# Mutating a nanobody against a THUMP domain

Target, the THUMP domain of a probable tRNA sulfurtransferase from Lactococcus lactis subsp. cremoris: AEVSNRLTKVFGIQNFSPSIKVEKSMPIIKKEVVALFKEIYSEGQTFKIATRRADHNFELDSTELNIALGDVVFDNFSYAKVQMKKPDITLRVEIRQDATYLSFED

Starting nanobody, numbered sequentially along its chain: EVKLVESGGGLVQPGGSLRLSCAASGFTIRMYTLGWYRQTPGKQRDLVADIDYNRDTNYGDSVKGRFTISRDNTKNTVYLQMNSLKPEDTAVYYCAAEPYDTPEIKYWGQGTQVTVSS

The predicted pose of the binder on its target:
Amino acid sequence: AEVSNRLTKVFGIQNFSPSIKVEKSMPIIKKEVVALFKEIYSEGQTFKIATRRADHNFELDSTELNIALGDVVFDNFSYAKVQMKKPDITLRVEIRQDATYLSFED
Amino acid sequence: EVKLVESGGGLVQPGGSLRLSCAASGFTIRMYTLGWYRQTPGKQRDLVADIDYNRDTNYGDSVKGRFTISRDNTKNTVYLQMNSLKPEDTAVYYCAAEPYDTPEIKYWGQGTQVTVSS
């Protein structure tokens, strides 16, 4: 995570992150989403959450995940705004068989 | 159990006011667009007003300037303040919720009757 952030800052490239691997637990996913968002978010930026489930046995579907993670972002960044088309930040969440993978792009 | 429950409807004279409430249970409204629709017999449900997750609002042309939609995420409730009511506002009013990531209404309330008559 830190390596990808430093690469972005050095080259001025549109933000690109390799996936961050986290445990498949909603409390942990929420905590790590907040931590990642805290590192990348600047006031005035718009965002969306984009989730995908390769593990269809996970407790929440993609819409439920998008809603739950959107809620936790607003709980921690109360002035943030959602924008579904051309957001400043897309936070990607992929639930795979082995783990959850978080990444972002802007 | 997911529910949207409308209240505040009733009989009112022309020029009067009513305030409708729609309380959500079984889900939190923060990441939904909430809307009010109305229906008269033999017609489709028409959008009256909606308010999205960013609090941006839209109103039907016939109610602009008279109706105000608002939301209270901490009370999990959406409101419709209806002023300067006219007989043509008579209808069943429905609350609706659309997830922010899916352009399709997911939940409907059961409706509340508003009647504007002398």

All structures and binding outcomes here are computed predictions, not laboratory measurements.

## Round 1

Does the nanobody bind worse after R30→L than the starting baseline does?

Prediction: Yes, it binds worse. In CDR1, R30 lies against target D71 and F74, whereas the leucine variant cannot be placed reliably. Leucine may be a poorer neighbour for the acidic D71.

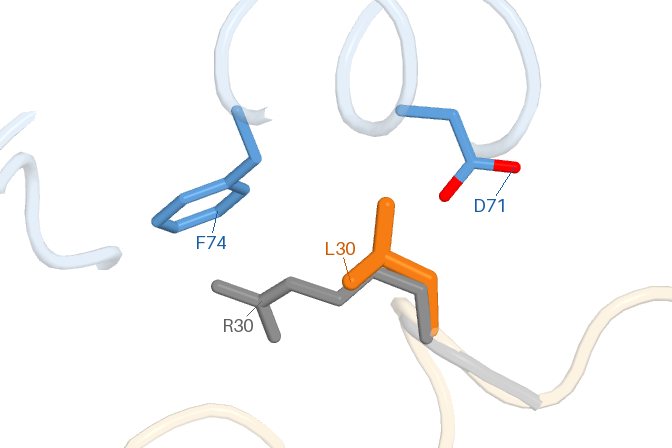
R30→L overlaid on the baseline pose near target D71 and F74, with the old side chain gray, the new one orange and target residues blue. Here and below, any dashes link polar atoms that lie close in one sampled model; the text follows the consensus of the predictions, so the two can differ.

## Round 2

What happens to binding with M31→L, N54→V and P99→N?

Prediction: It likely goes down. Binder M31 (CDR1) covers target helix residues I67, G70, D71 and F74, N54 (CDR2) hydrogen-bonds to the target V82 backbone, and P99 (CDR3) meets target T63. Valine's side chain cannot form that bond, but the variant's pose is uncertain and no single mutation can be blamed.

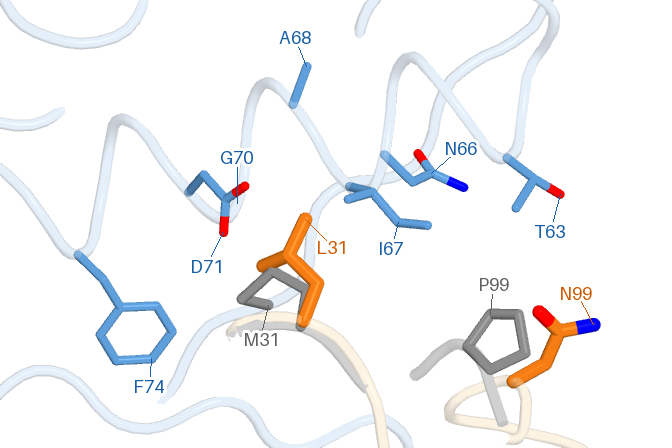
M31→L and P99→N overlaid on the baseline pose near target T63, I67 and F74.

## Round 3

How would you characterise the outcome of D101→R?

Prediction: Impaired binding. D101 in CDR3 touches target T63 and hydrogen-bonds to target N66. No dependable pose emerges with arginine, whose bulk or positive charge may fit poorly here.

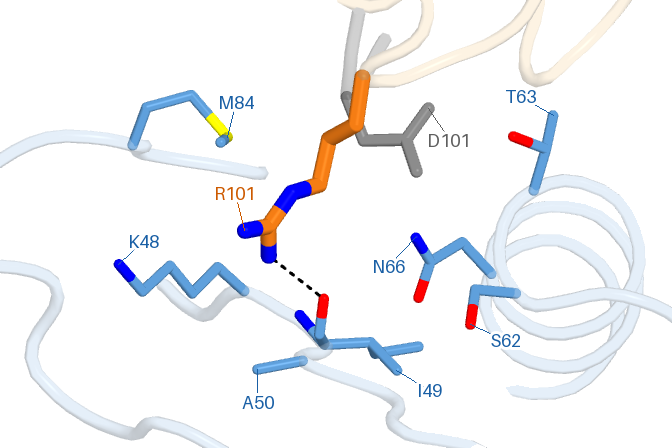
D101→R beside target T63, N66 and M84.

## Round 4

Is binding worse than the baseline's after Y53→F, D101→S and T102→S?

Prediction: Yes, it is worse. Binder Y53 (CDR2) rests on target V82, while in CDR3, D101 bonds to target N66 and T102 grazes target T63. All three side chains shrink, but without a trustworthy pose the cause stays open.

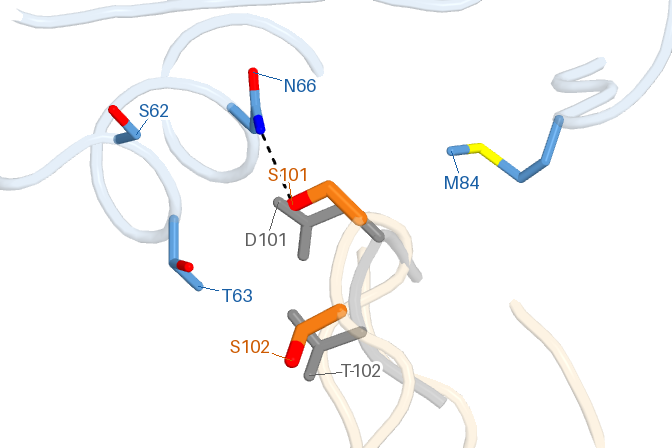
D101→S and T102→S near target T63 and N66.

## Round 5

What happens to binding with M31→Y, L34→M and T102→S?

Prediction: It likely falls. In the baseline, binder L34 has no steady target contact and T102 only a marginal one, while M31 sits against the target helix. A rigid tyrosine ring might crowd that surface, though the variant has no clear pose and the mutations are not separated.

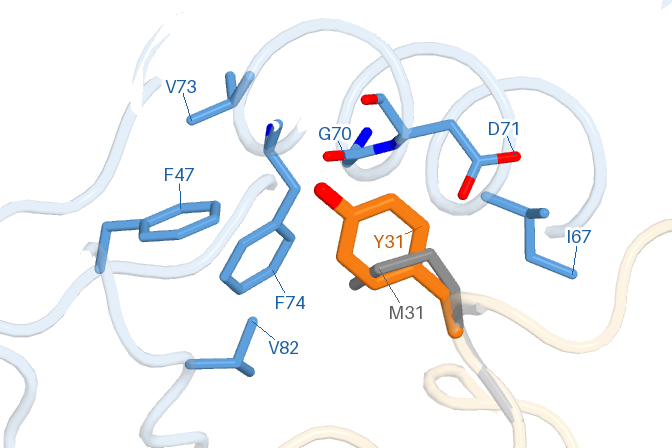
M31→Y among target I67, G70, D71 and F74.

## Round 6

What is the binding outcome of T28→K, Y53→W and N54→V?

Prediction: Impaired binding. These mutations replace T28 (CDR1), which hydrogen-bonds to target D71, enlarge the ring beside target V82, and remove the amide that meets target K81 and the V82 backbone. Any of these could matter, and the new contacts cannot be established.

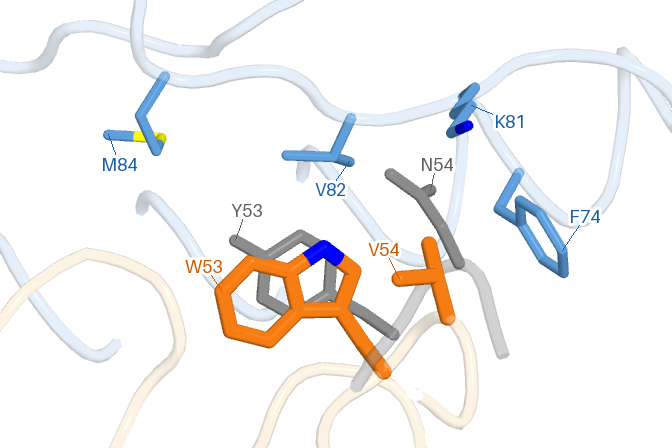
Y53→W and N54→V near target F74, K81 and V82.

## Round 7

Does Y100→V make a worse binder than the baseline?

Prediction: Yes, it binds worse. Y100 in CDR3 contacts target N66, I67, V82 and M84 and hydrogen-bonds to the N66 backbone. The variant finds no convincing pose, and valine probably lacks the reach and polar tip this site needs.

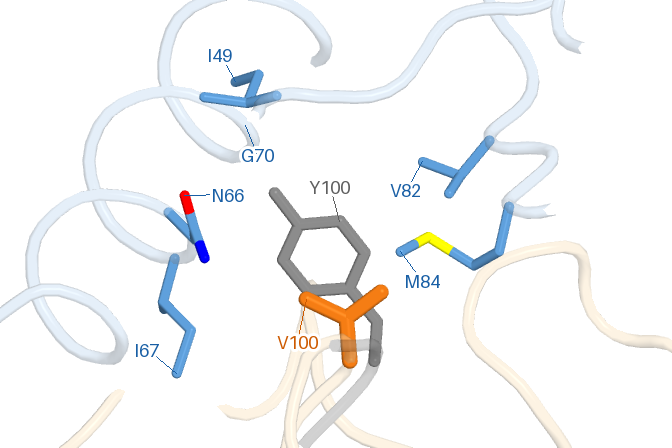
Y100→V among target N66, I67, V82 and M84.

## Round 8

What happens to binding in the Y100→F variant?

Prediction: It likely goes down. Phenylalanine keeps the ring and loses only the hydroxyl, yet the pose again becomes uncertain. This suggests that tyrosine's hydrogen bond to the target backbone matters alongside its shape.

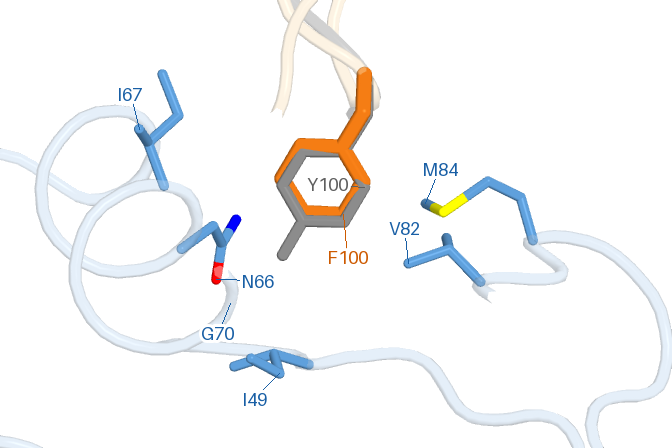
Y100→F near target I49, N66 and V82.

## Round 9

How would you characterise the outcome of Y100→P?

Prediction: Impaired binding. Proline offers neither the aromatic ring that meets target V82 and M84 nor the hydroxyl, and it may also distort the loop. No reliable complex results, and the starting design remains the baseline.

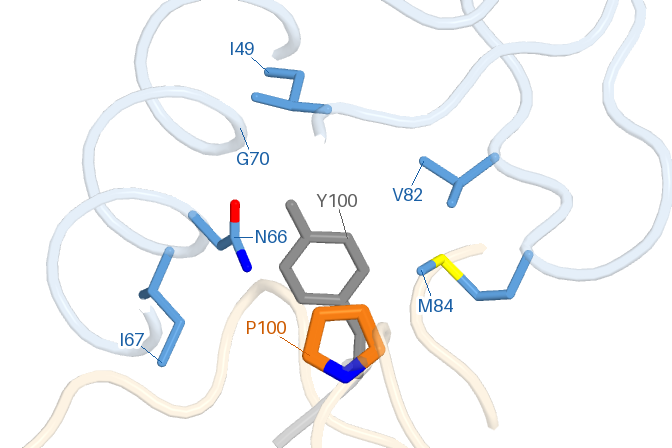
Y100→P near target N66, V82 and M84.

## Round 10

Is the nanobody a worse binder than the baseline after Y53→I?

Prediction: No, it binds far better. Isoleucine keeps the CDR2 contact with target V82, and binder P99 gains one with target I67. A compact, branched hydrophobic side chain may seat better against this target strand than an aromatic ring does. The mutation joins the baseline.

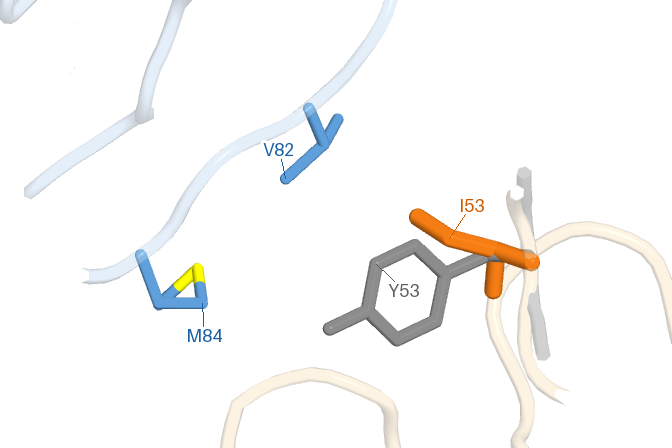
Y53→I beside target V82 and M84.

## Round 11

What happens to binding with T28→R, N58→K and D101→N?

Prediction: It likely goes up. Binder T28 only brushes target D71 in this baseline, whereas R28 lies against it and forms a salt bridge with target D75. Position 58 in CDR2 has no steady contact before or after, and binder N101 still touches target N66 but loses the hydrogen bond. The salt bridge is a plausible contributor, though this round does not isolate it. All three mutations carry forward.

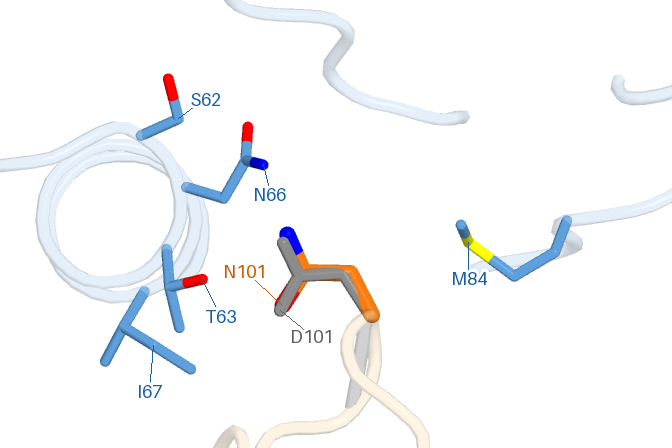
D101→N near target T63 and N66.

## Round 12

What is the binding outcome of N101→G?

Prediction: Improved binding. Glycine gives up the contact with target N66 and only skims target M84, but other contacts shift. Binder Y100 leaves target I67 for I49, also hydrogen-bonding to that residue's backbone, and binder I53 reaches target F74. Removing the side chain may give CDR3 the room or flexibility to seat its tyrosine better. This variant becomes the baseline.

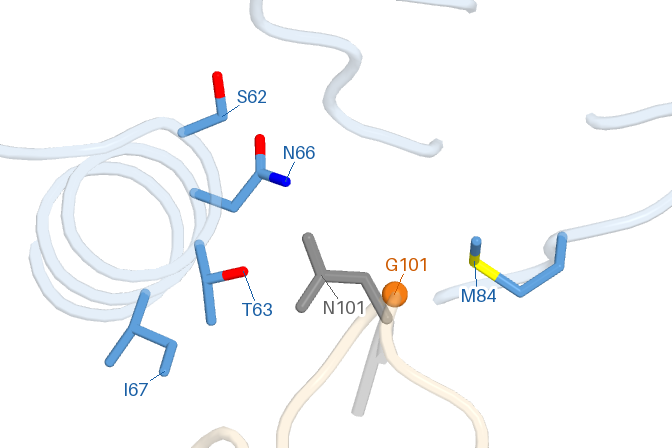
N101→G near target N66 and M84.

## Round 13

Does R30→N leave binding worse than the baseline's?

Prediction: Yes, it is worse. Binder R30 rests on target F74, while asparagine loses that contact and only grazes target D71. Together with the leucine result, this suggests that arginine's length or charge is useful here.

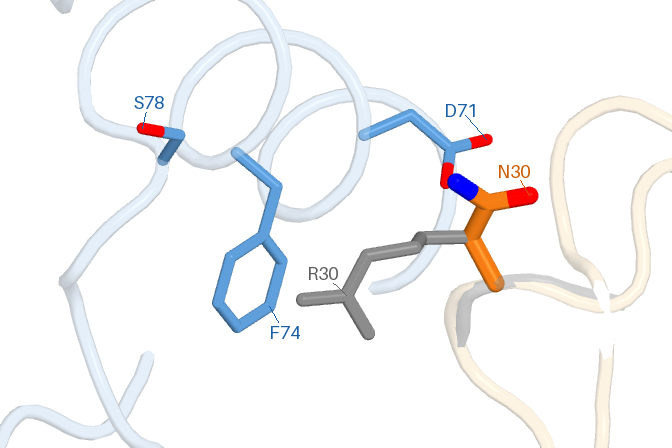
R30→N beside target D71 and F74.

## Round 14

What happens to binding with M31→L alone?

Prediction: It likely drops sharply. Leucine touches the same target residues as methionine: I67, G70, D71 and F74. However, binder I53 loses target F74, and binder Y100 loses its packing and hydrogen bond with target I49. New salt bridges from binder R30 to target D71 and D75 do not compensate. Flexible, unbranched methionine may permit a fit that the other loops depend on.

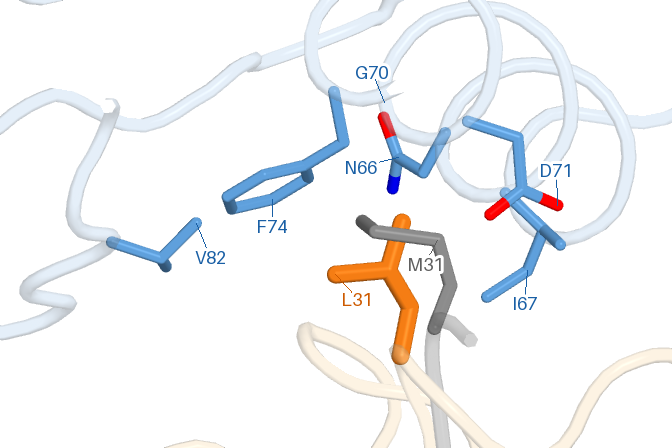
M31→L among target I67, G70, D71 and F74.

## Round 15

How would you characterise the outcome of R28→S?

Prediction: Greatly impaired binding. Serine makes no lasting target contact, so arginine's packing against target D71 and its salt bridge to D75 disappear. Binder R30 gains a salt bridge to target D71, which apparently cannot replace them.

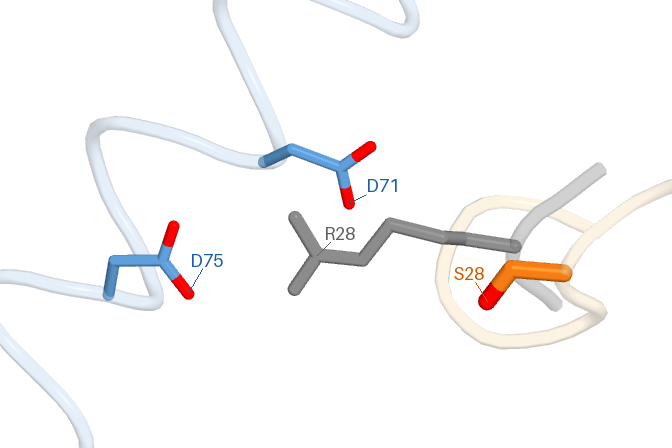
R28→S near target D71 and D75.

## Round 16

Is the Y100→R variant a worse binder than the baseline?

Prediction: Yes, it binds far worse. The tyrosine sits among target I49, N66, V82 and M84, bonded to the I49 backbone, while the arginine variant has no credible pose. A charged group probably suits this largely hydrophobic site poorly.

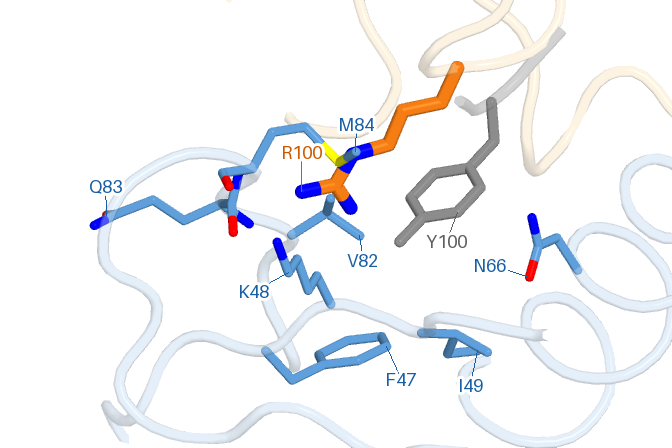
Y100→R overlaid on the baseline pose near target I49, N66, V82 and M84.

## Round 17

What happens to binding with M31→L, Y32→F and N54→L?

Prediction: It likely falls steeply. In CDR1, M31 and Y32 both meet target I67, while binder N54 bonds to the target V82 backbone as a leucine side chain cannot. The variant's placement is uncertain. M31→L is already very costly alone, so the effects of the other two remain unknown.

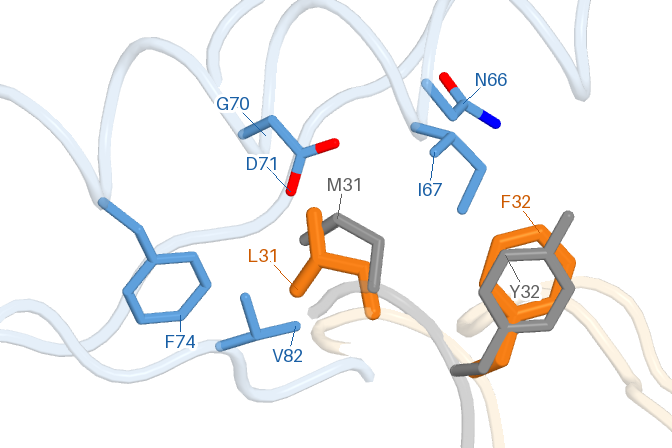
M31→L and Y32→F near target I67, G70 and F74.

## Round 18

What is the binding outcome of R28→T?

Prediction: Greatly impaired binding. The restored threonine hardly reaches target D71, and this position loses its salt bridge to target D75. Binder R30 now pairs with both aspartates without rescuing the design. This single reversion supports the inference that R28 contributes to the gain in round 11.

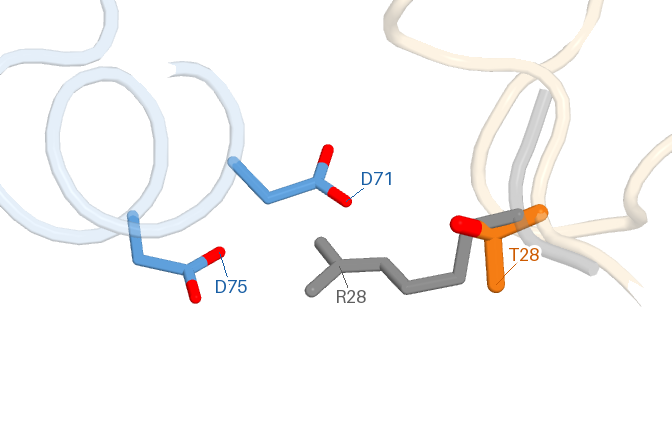
R28→T near target D71 and D75.

## The final design

The best design comes from round 12. It carries T28→R, Y53→I, N58→K and D101→G and is predicted to bind far better than the start, with a confidently modelled interface.

Final sequence: EVKLVESGGGLVQPGGSLRLSCAASGFRIRMYTLGWYRQTPGKQRDLVADIDINRDTKYGDSVKGRFTISRDNTKNTVYLQMNSLKPEDTAVYYCAAEPYGTPEIKYWGQGTQVTVSS

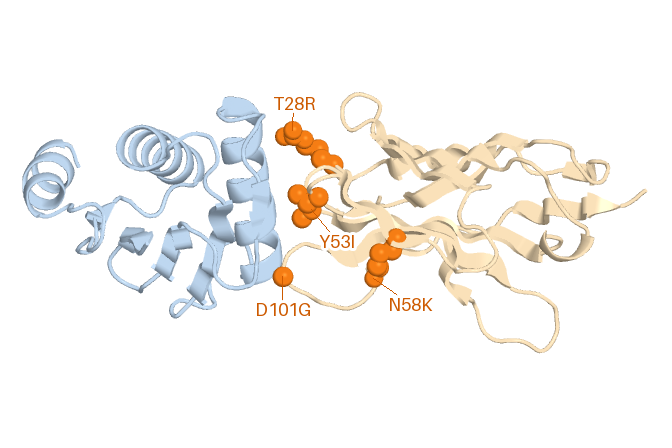
The final complex, with the target pale blue, the binder pale orange and side chains that differ from the start as orange spheres.

## What this target wants

Along the target helix, the predictions favor arginine at binder position 28 to reach the acidic D71 and D75, arginine at 30 against target F74, and methionine at 31 over target I67 and G70. Shorter replacements for either arginine fare worse, as does the seemingly conservative M31→L.

In CDR2, they favor isoleucine over tyrosine at 53, where it ends up against target F74. Binder N54 keeps its hydrogen bond to the target V82 backbone. Binder Y32 meets target I67, and binder P99 and T102 meet target T63, although none of these four residues is tested alone.

In CDR3, they favor tyrosine at 100, for hydrophobic packing and a hydrogen bond to the target I49 backbone, with glycine beside it at 101. They argue against arginine at either position, and against removing even the tyrosine's hydroxyl.